# A minibinder against putative ferrous iron transport protein A

The target was a putative ferrous iron transport protein A from Alphaproteobacteria: MRLTSLAPNQPAYVDSVDWAAMSELDGKRLRELGLCEGASIELLHRAGFTGRGAHACRVGRMIVGMRAAHADAIHVRTGPVGLAASGDGEEAA

The starting design was this 81-residue minibinder: PELIVEVEIGSLSPAQRRAVRREFARVFGAAAVRLARGDDGSPVLRSRAEVDSPRDLQRLFALMDRTAEIGDPFFVWRPAN

Let's begin with the site. The binder's fourth strand paired with a target strand through backbone hydrogen bonds to I63 and G65, and set side chains against the target helix carrying D26, L30 and L33. Its second helix covered the target's H45, A54 and A56, while a binder loop reached the target's R67.

Every structure and binding effect here was computed, and none was measured. Each mutant was built on the best design so far, which I'll call the reference, and compared with it.

## The second helix and the second strand

We start with M64E. The binder's M64, on the second helix, lay against the target's H45, A54, H55 and A56. The binder carrying this edit was predicted to underperform the reference in binding the target. No reliable pose emerged, so I can only suggest that a charge was unwelcome on this partly nonpolar patch.

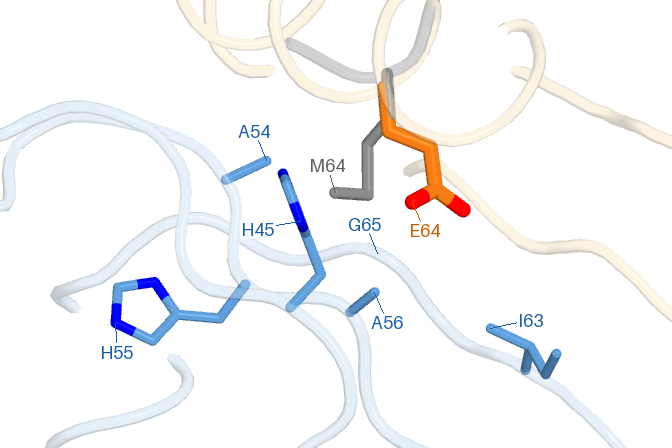
M64E, laid onto the earlier pose, with the old side chain gray, the new one orange and target residues, including H45, A54, H55 and A56, blue. In every panel, a dashed line is a polar contact in that particular model; some don't hold up in repeat predictions, and the text doesn't count them.

G38L changed a second-strand glycine that had no steady contact with the target. Put simply, it made the modelled binder stick more tightly, and this mutant became the reference. The leucine only grazed the target's R29, but the pose shifted and the binder's F74 now met R29 too. The benefit may have come from that repositioning, or from a strand stiffened by losing its flexible glycine.

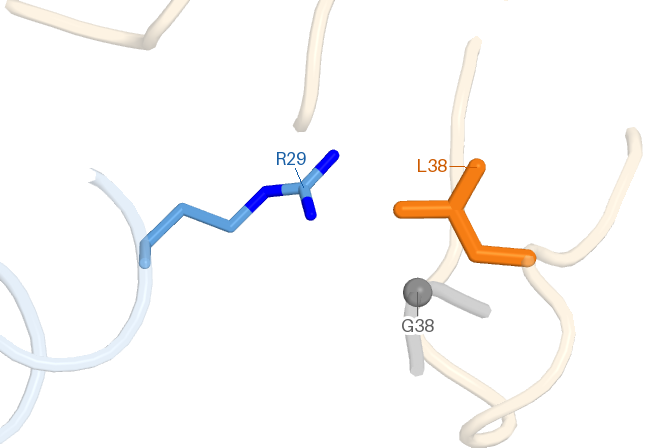
G38L beside the target's R29.

Back on the second helix, D65I replaced an aspartate that hydrogen-bonded to the target's H45 and rested on its A47. The predicted outcome, set against the reference, was a loss. Isoleucine merely brushed the target's A54, and its side chain cannot form hydrogen bonds, which probably explains the cost.

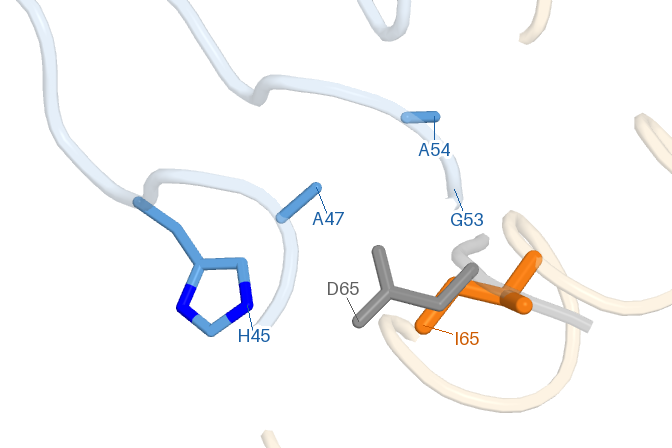
D65I with the target's H45, A47, G53 and A54.

One helical turn away, the binder's F61 covered the target's L44, H45 and A56. With F61N in the binder, predicted affinity fell. Asparagine hardly reached H45, and the pose moved: the binder's M64 left the target's H55 and A56, and its D65 lost the bond to H45. The large ring seems to have helped seat the whole helix.

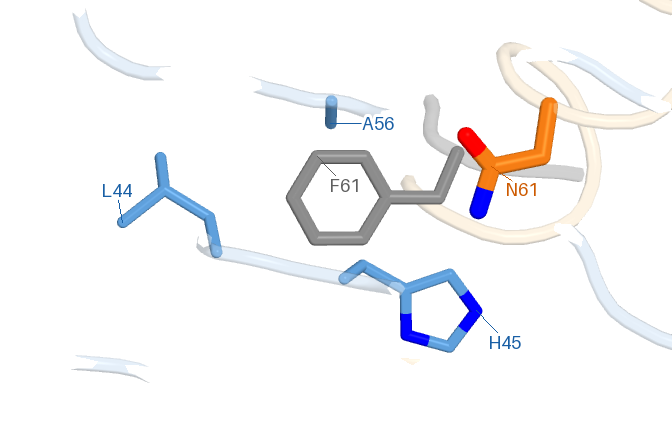
F61N with the target's L44, H45 and A56.

## The fourth strand and its neighbours

D72S+F74I altered both loop and strand. The binder's D72 had formed a salt bridge with the target's R67, while its F74 touched the target's D26, R29, L30, M66 and H70. This mutant's affinity was estimated to be higher than the reference's, and both edits were carried forward. S72 scarcely met R67, and I74 kept D26, R29 and L30. On the binder's helix, D65 gained the target's G53 and E69 its R52, though M64 lost its contact with H55. Smaller side chains may have let the binder settle differently, but neither edit can take the credit alone.

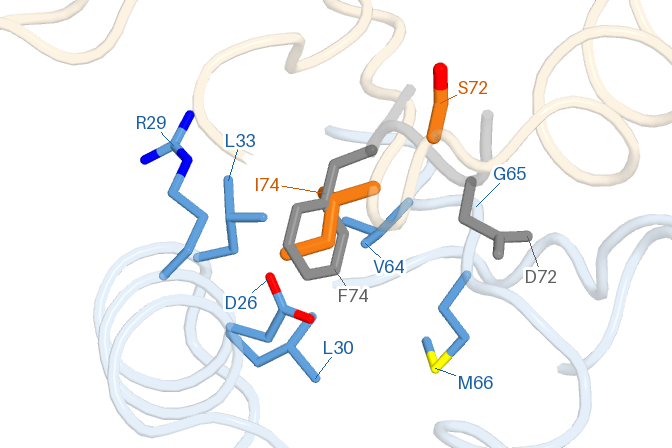
D72S+F74I with target residues including D26, R29, L30 and M66.

Next came D65L+F75Y. The binder's D65 now hydrogen-bonded to the target's H45 and the backbone of its A54, while the binder's F75 paired with and leaned on the target's G65. This mutant was predicted to bind less well than the reference. Tyrosine preserved the G65 contacts, but leucine traded the hydrogen bonds for contact with the target's A47 and G48, and the binder's M64 and A68 lost some packing. I suspect position 65, given D65I, although the edits weren't separated.

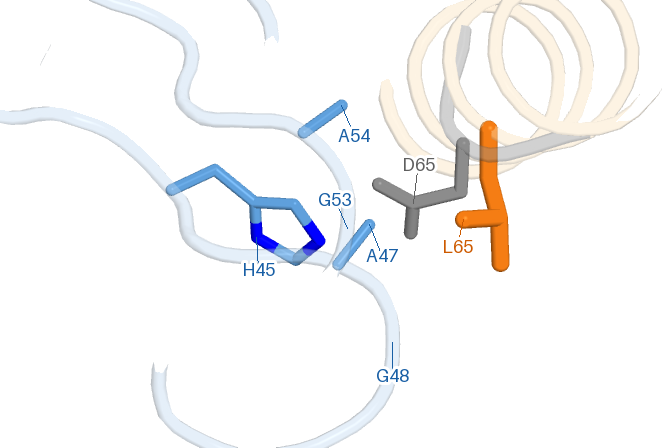
D65L with the target's H45, A47, G48, G53 and A54.

M64I revisited the helix methionine, which by then touched the target's H45, A54, A56 and G65. In short, the edit made the binder stick less tightly in the prediction. Of those partners, isoleucine kept only A54. It branches close to the backbone, and that shape may have sat awkwardly on this face of the helix.

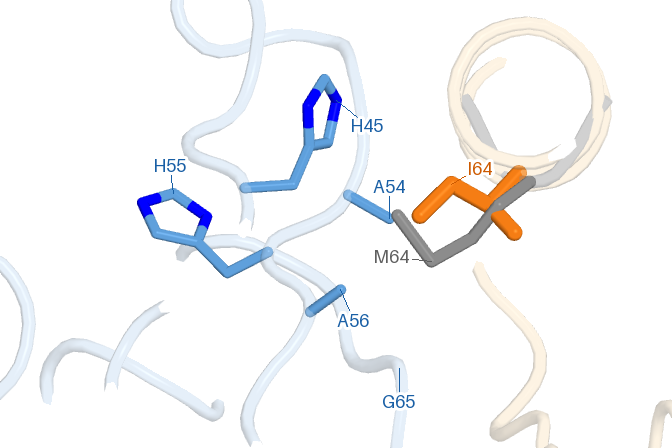
M64I with the target's H45, A54, H55, A56 and G65.

On the fourth strand, the binder's W77 made a backbone hydrogen bond with the target's I63 and also lay against it. For W77K, the computed binding outcome was a large loss relative to the reference. The backbone bond survived, but the packing went, and the binder's M64 and D65 no longer pressed on the target's H45. A charged lysine was probably a poor partner for nonpolar I63.

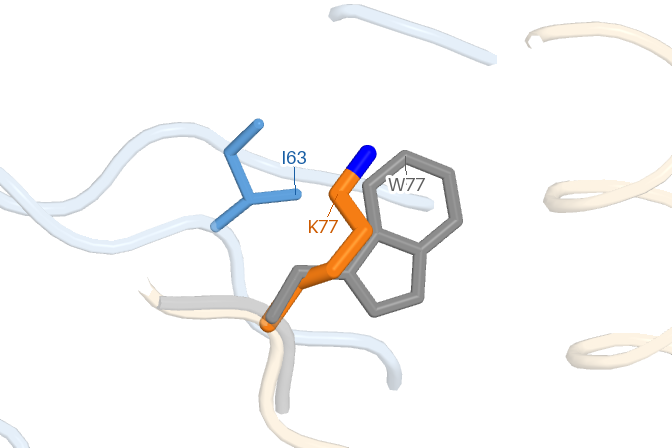
W77K beside the target's I63.

W77I replaced that same tryptophan over the target's I63. With this edit, predicted affinity rose, giving us a new reference. Isoleucine retained both the backbone bond and the packing, and the binder's F61 now reached I63 as well. A smaller hydrophobic residue, well suited to a strand, apparently fitted better than the bulky ring.

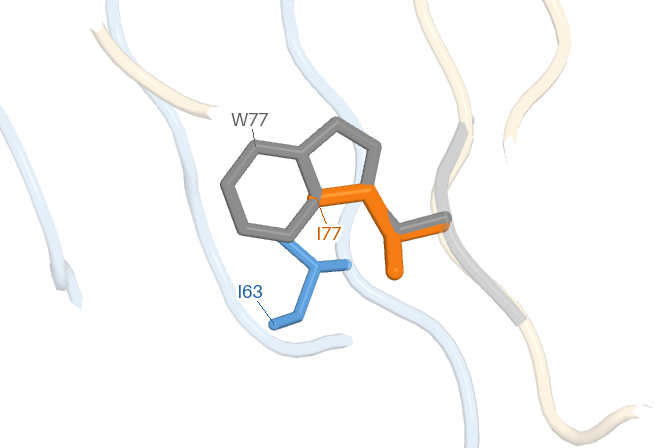
W77I beside the target's I63.

M64A trimmed the helix methionine, then in contact with the target's H45, A54 and A56. The mutant's affinity was estimated to exceed the reference's, so the edit stayed. Alanine only skimmed A54, and the binder's F61 lost the target's I63, so the contacts don't explain the gain. Perhaps alanine supported the helix without methionine's flexibility, isoleucine's branching or glutamate's charge.

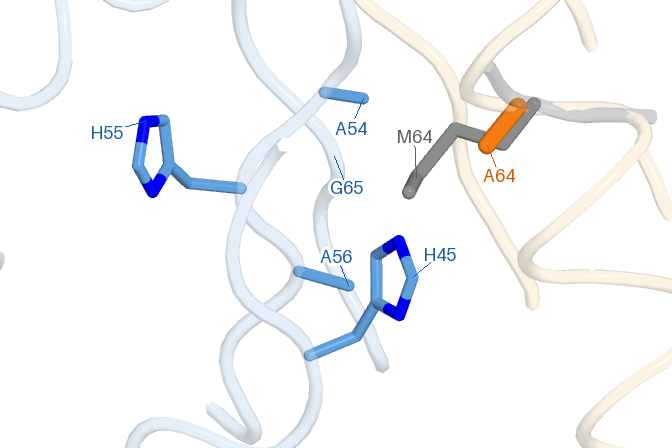
M64A with the target's H45, A54, H55, A56 and G65.

## The loop facing the target's R67

Now to the binder's S72, which lay just within reach of the target's R67. The binder carrying S72Q was predicted to underperform the reference by a wide margin. Glutamine lay against R67 and hydrogen-bonded to it, but the binder's A68 lost its backbone bond to that arginine, and its P73 left the target's D26. The new interaction may have displaced more valuable ones.

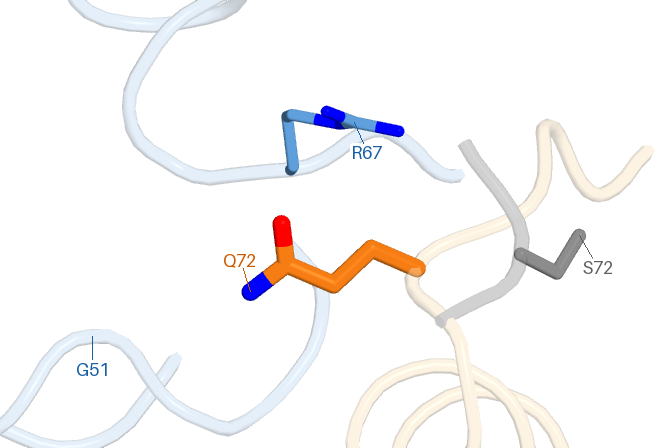
S72Q with the target's G51 and R67.

S72E placed a negative charge at that same lightly touching position. Put plainly, the modelled binder stuck far less tightly than the reference. Glutamate formed a salt bridge with the target's R67, yet the backbone bond from the binder's A68 vanished again. The binder's L38 also lost the target's R29, and its D40 lost a salt bridge to the target's K28. As with glutamine, engaging R67 with a long side chain seems to have unsettled the surroundings.

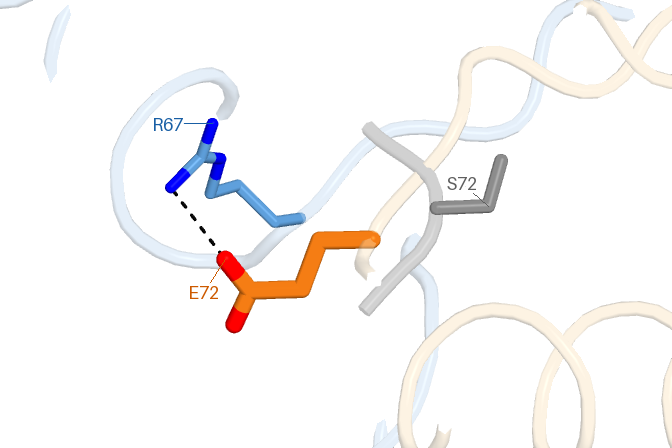
S72E beside the target's R67.

## Across the helix and strands

E8Y+F61V combined edits on the first strand and second helix. The binder's E8 had a salt bridge to the target's R29, close to the like-charged D26, and its F61 lay on the target's L44, H45 and A56. Compared with the reference, the predicted result was a loss. Tyrosine touched R29 without the bridge, valine kept only H45, and the binder's D65 stopped packing against H45. Either edit could have been responsible, though shrinking F61 echoed F61N.

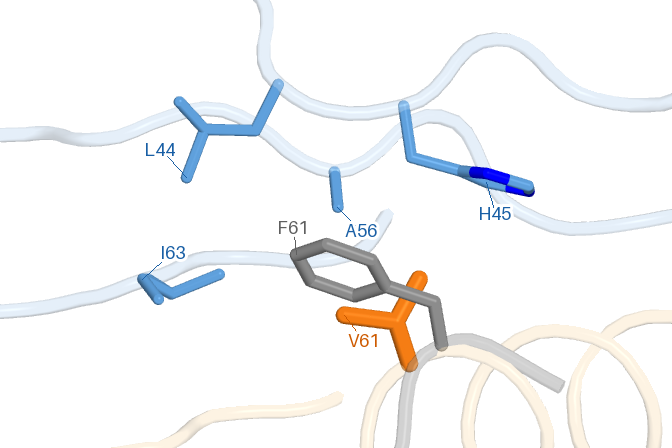
F61V with the target's L44, H45, A56 and I63.

G71W+I77W replaced a loop glycine that grazed the target's R67 and the strand isoleucine paired with the target's I63. When both went into the binder, computed affinity fell sharply. W71 found no steady partner, while W77 kept I63 and spread onto the target's V64 and G65. Tryptophan had already ranked below isoleucine at 77, and losing glycine may have strained the loop, but we can't apportion the damage.

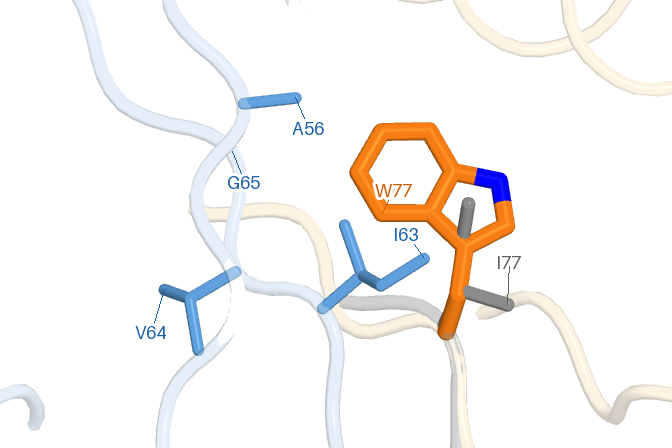
I77W with the target's A56, I63, V64 and G65.

D65N+P79E changed the helix aspartate bonded to the target's H45 and A54, along with a fourth-strand proline resting on the target's R61. Affinity was estimated to be lower than that of the reference. Asparagine kept the bond to the A54 backbone but lost H45, and E79 made no lasting contact. Both edits may have mattered, though every replacement for D65 had given up the H45 bond.

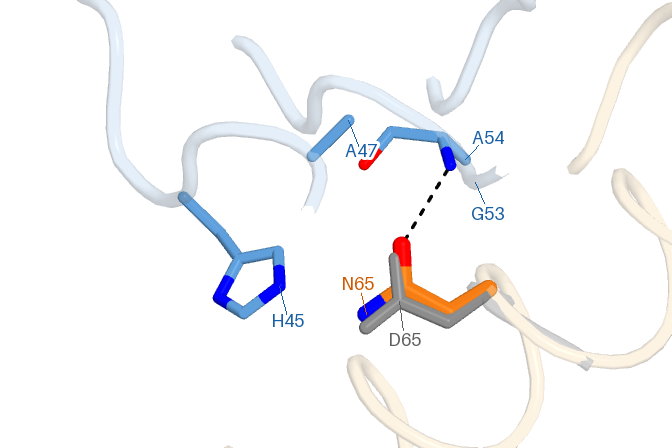
D65N with the target's H45, A47, G53 and A54.

I77M put an unbranched side chain where isoleucine lay against the target's I63. This binder was predicted to roughly match the reference, which stayed in place. Methionine kept the backbone bond and the packing, suggesting that branching wasn't essential here.

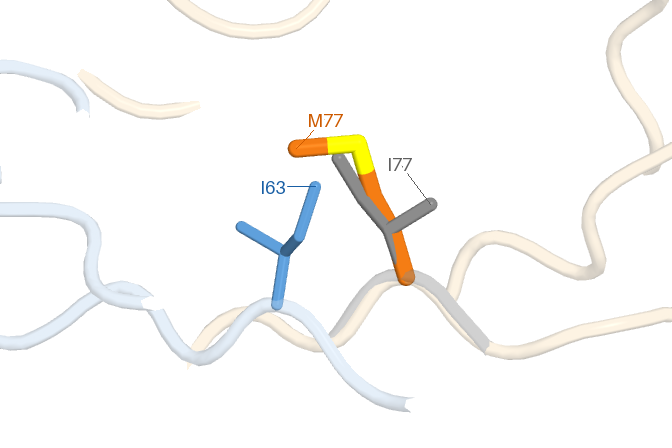
I77M beside the target's I63.

I77V shortened the same isoleucine, facing the target's I63, by one carbon. Simply put, the binder was expected to stick about as before, and isoleucine was retained. Valine made the same contacts, so a modest hydrophobic side chain appeared to suffice.

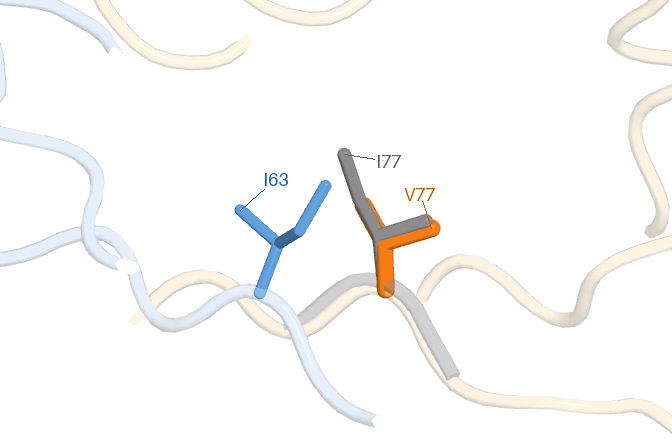
I77V beside the target's I63.

On the second helix, A68P replaced an alanine that nestled against the target's G53 and A54 and bonded through its backbone to the target's R67. The predicted outcome against the reference was a large loss. Proline barely reached R67, which bonded instead to the backbone of the binder's A64, T67 and I70 in a shifted pose. The binder lost D40's salt bridge to the target's K28, F61's contact with its L44 and D65's bond to its H45. Proline probably distorted the helix.

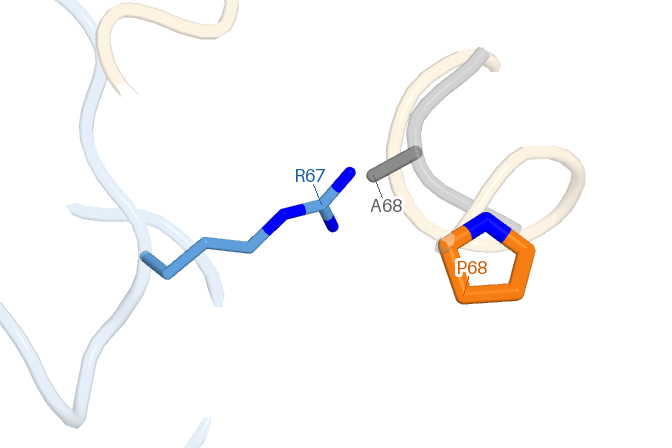
A68P beside the target's R67, with the old binder laid onto the new pose.

## The whole interface

The best design carried G38L+M64A+D72S+F74I+W77I. It was predicted to bind far better than the start, and its interface was modelled with confidence.

Its sequence was: PELIVEVEIGSLSPAQRRAVRREFARVFGAAAVRLARLDDGSPVLRSRAEVDSPRDLQRLFALADRTAEIGSPIFVIRPAN

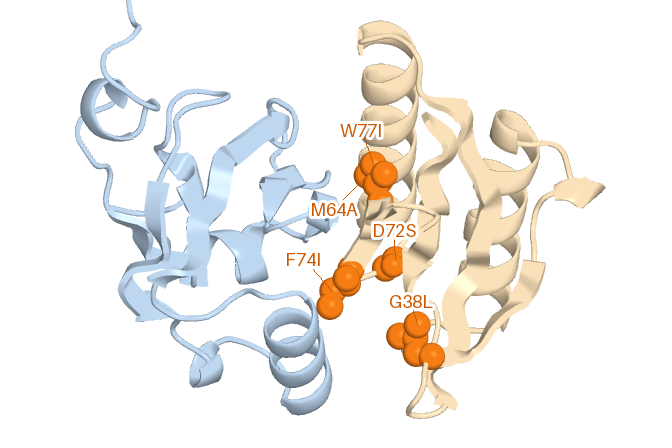
The final complex, with the target pale blue, the binder pale orange and side chains that differ from the start as orange spheres.

So what did this target want? The predictions favored a binder strand whose positions 75 and 77 paired with the target's G65 and I63, with nonpolar I74 and V76 against the target helix. At 77, isoleucine, valine and methionine served about equally, tryptophan less well and lysine far worse.

On the binder's helix, they favored a large hydrophobic ring at 61, aspartate at 65 for the target's H45, and alanine at 64 and 68. Elsewhere in the binder, leucine beat glycine at 38, while E8 and D40 supplied salt bridges to the target's basic patch at K28 and R29.

In the binder's loop, the predictions favored a small serine at 72, leaving the target's R67 bonded to the backbone of the binder's A68. They argued against glutamine or glutamate at 72, glutamate or isoleucine at 64, and proline at 68, even where those residues made new contacts.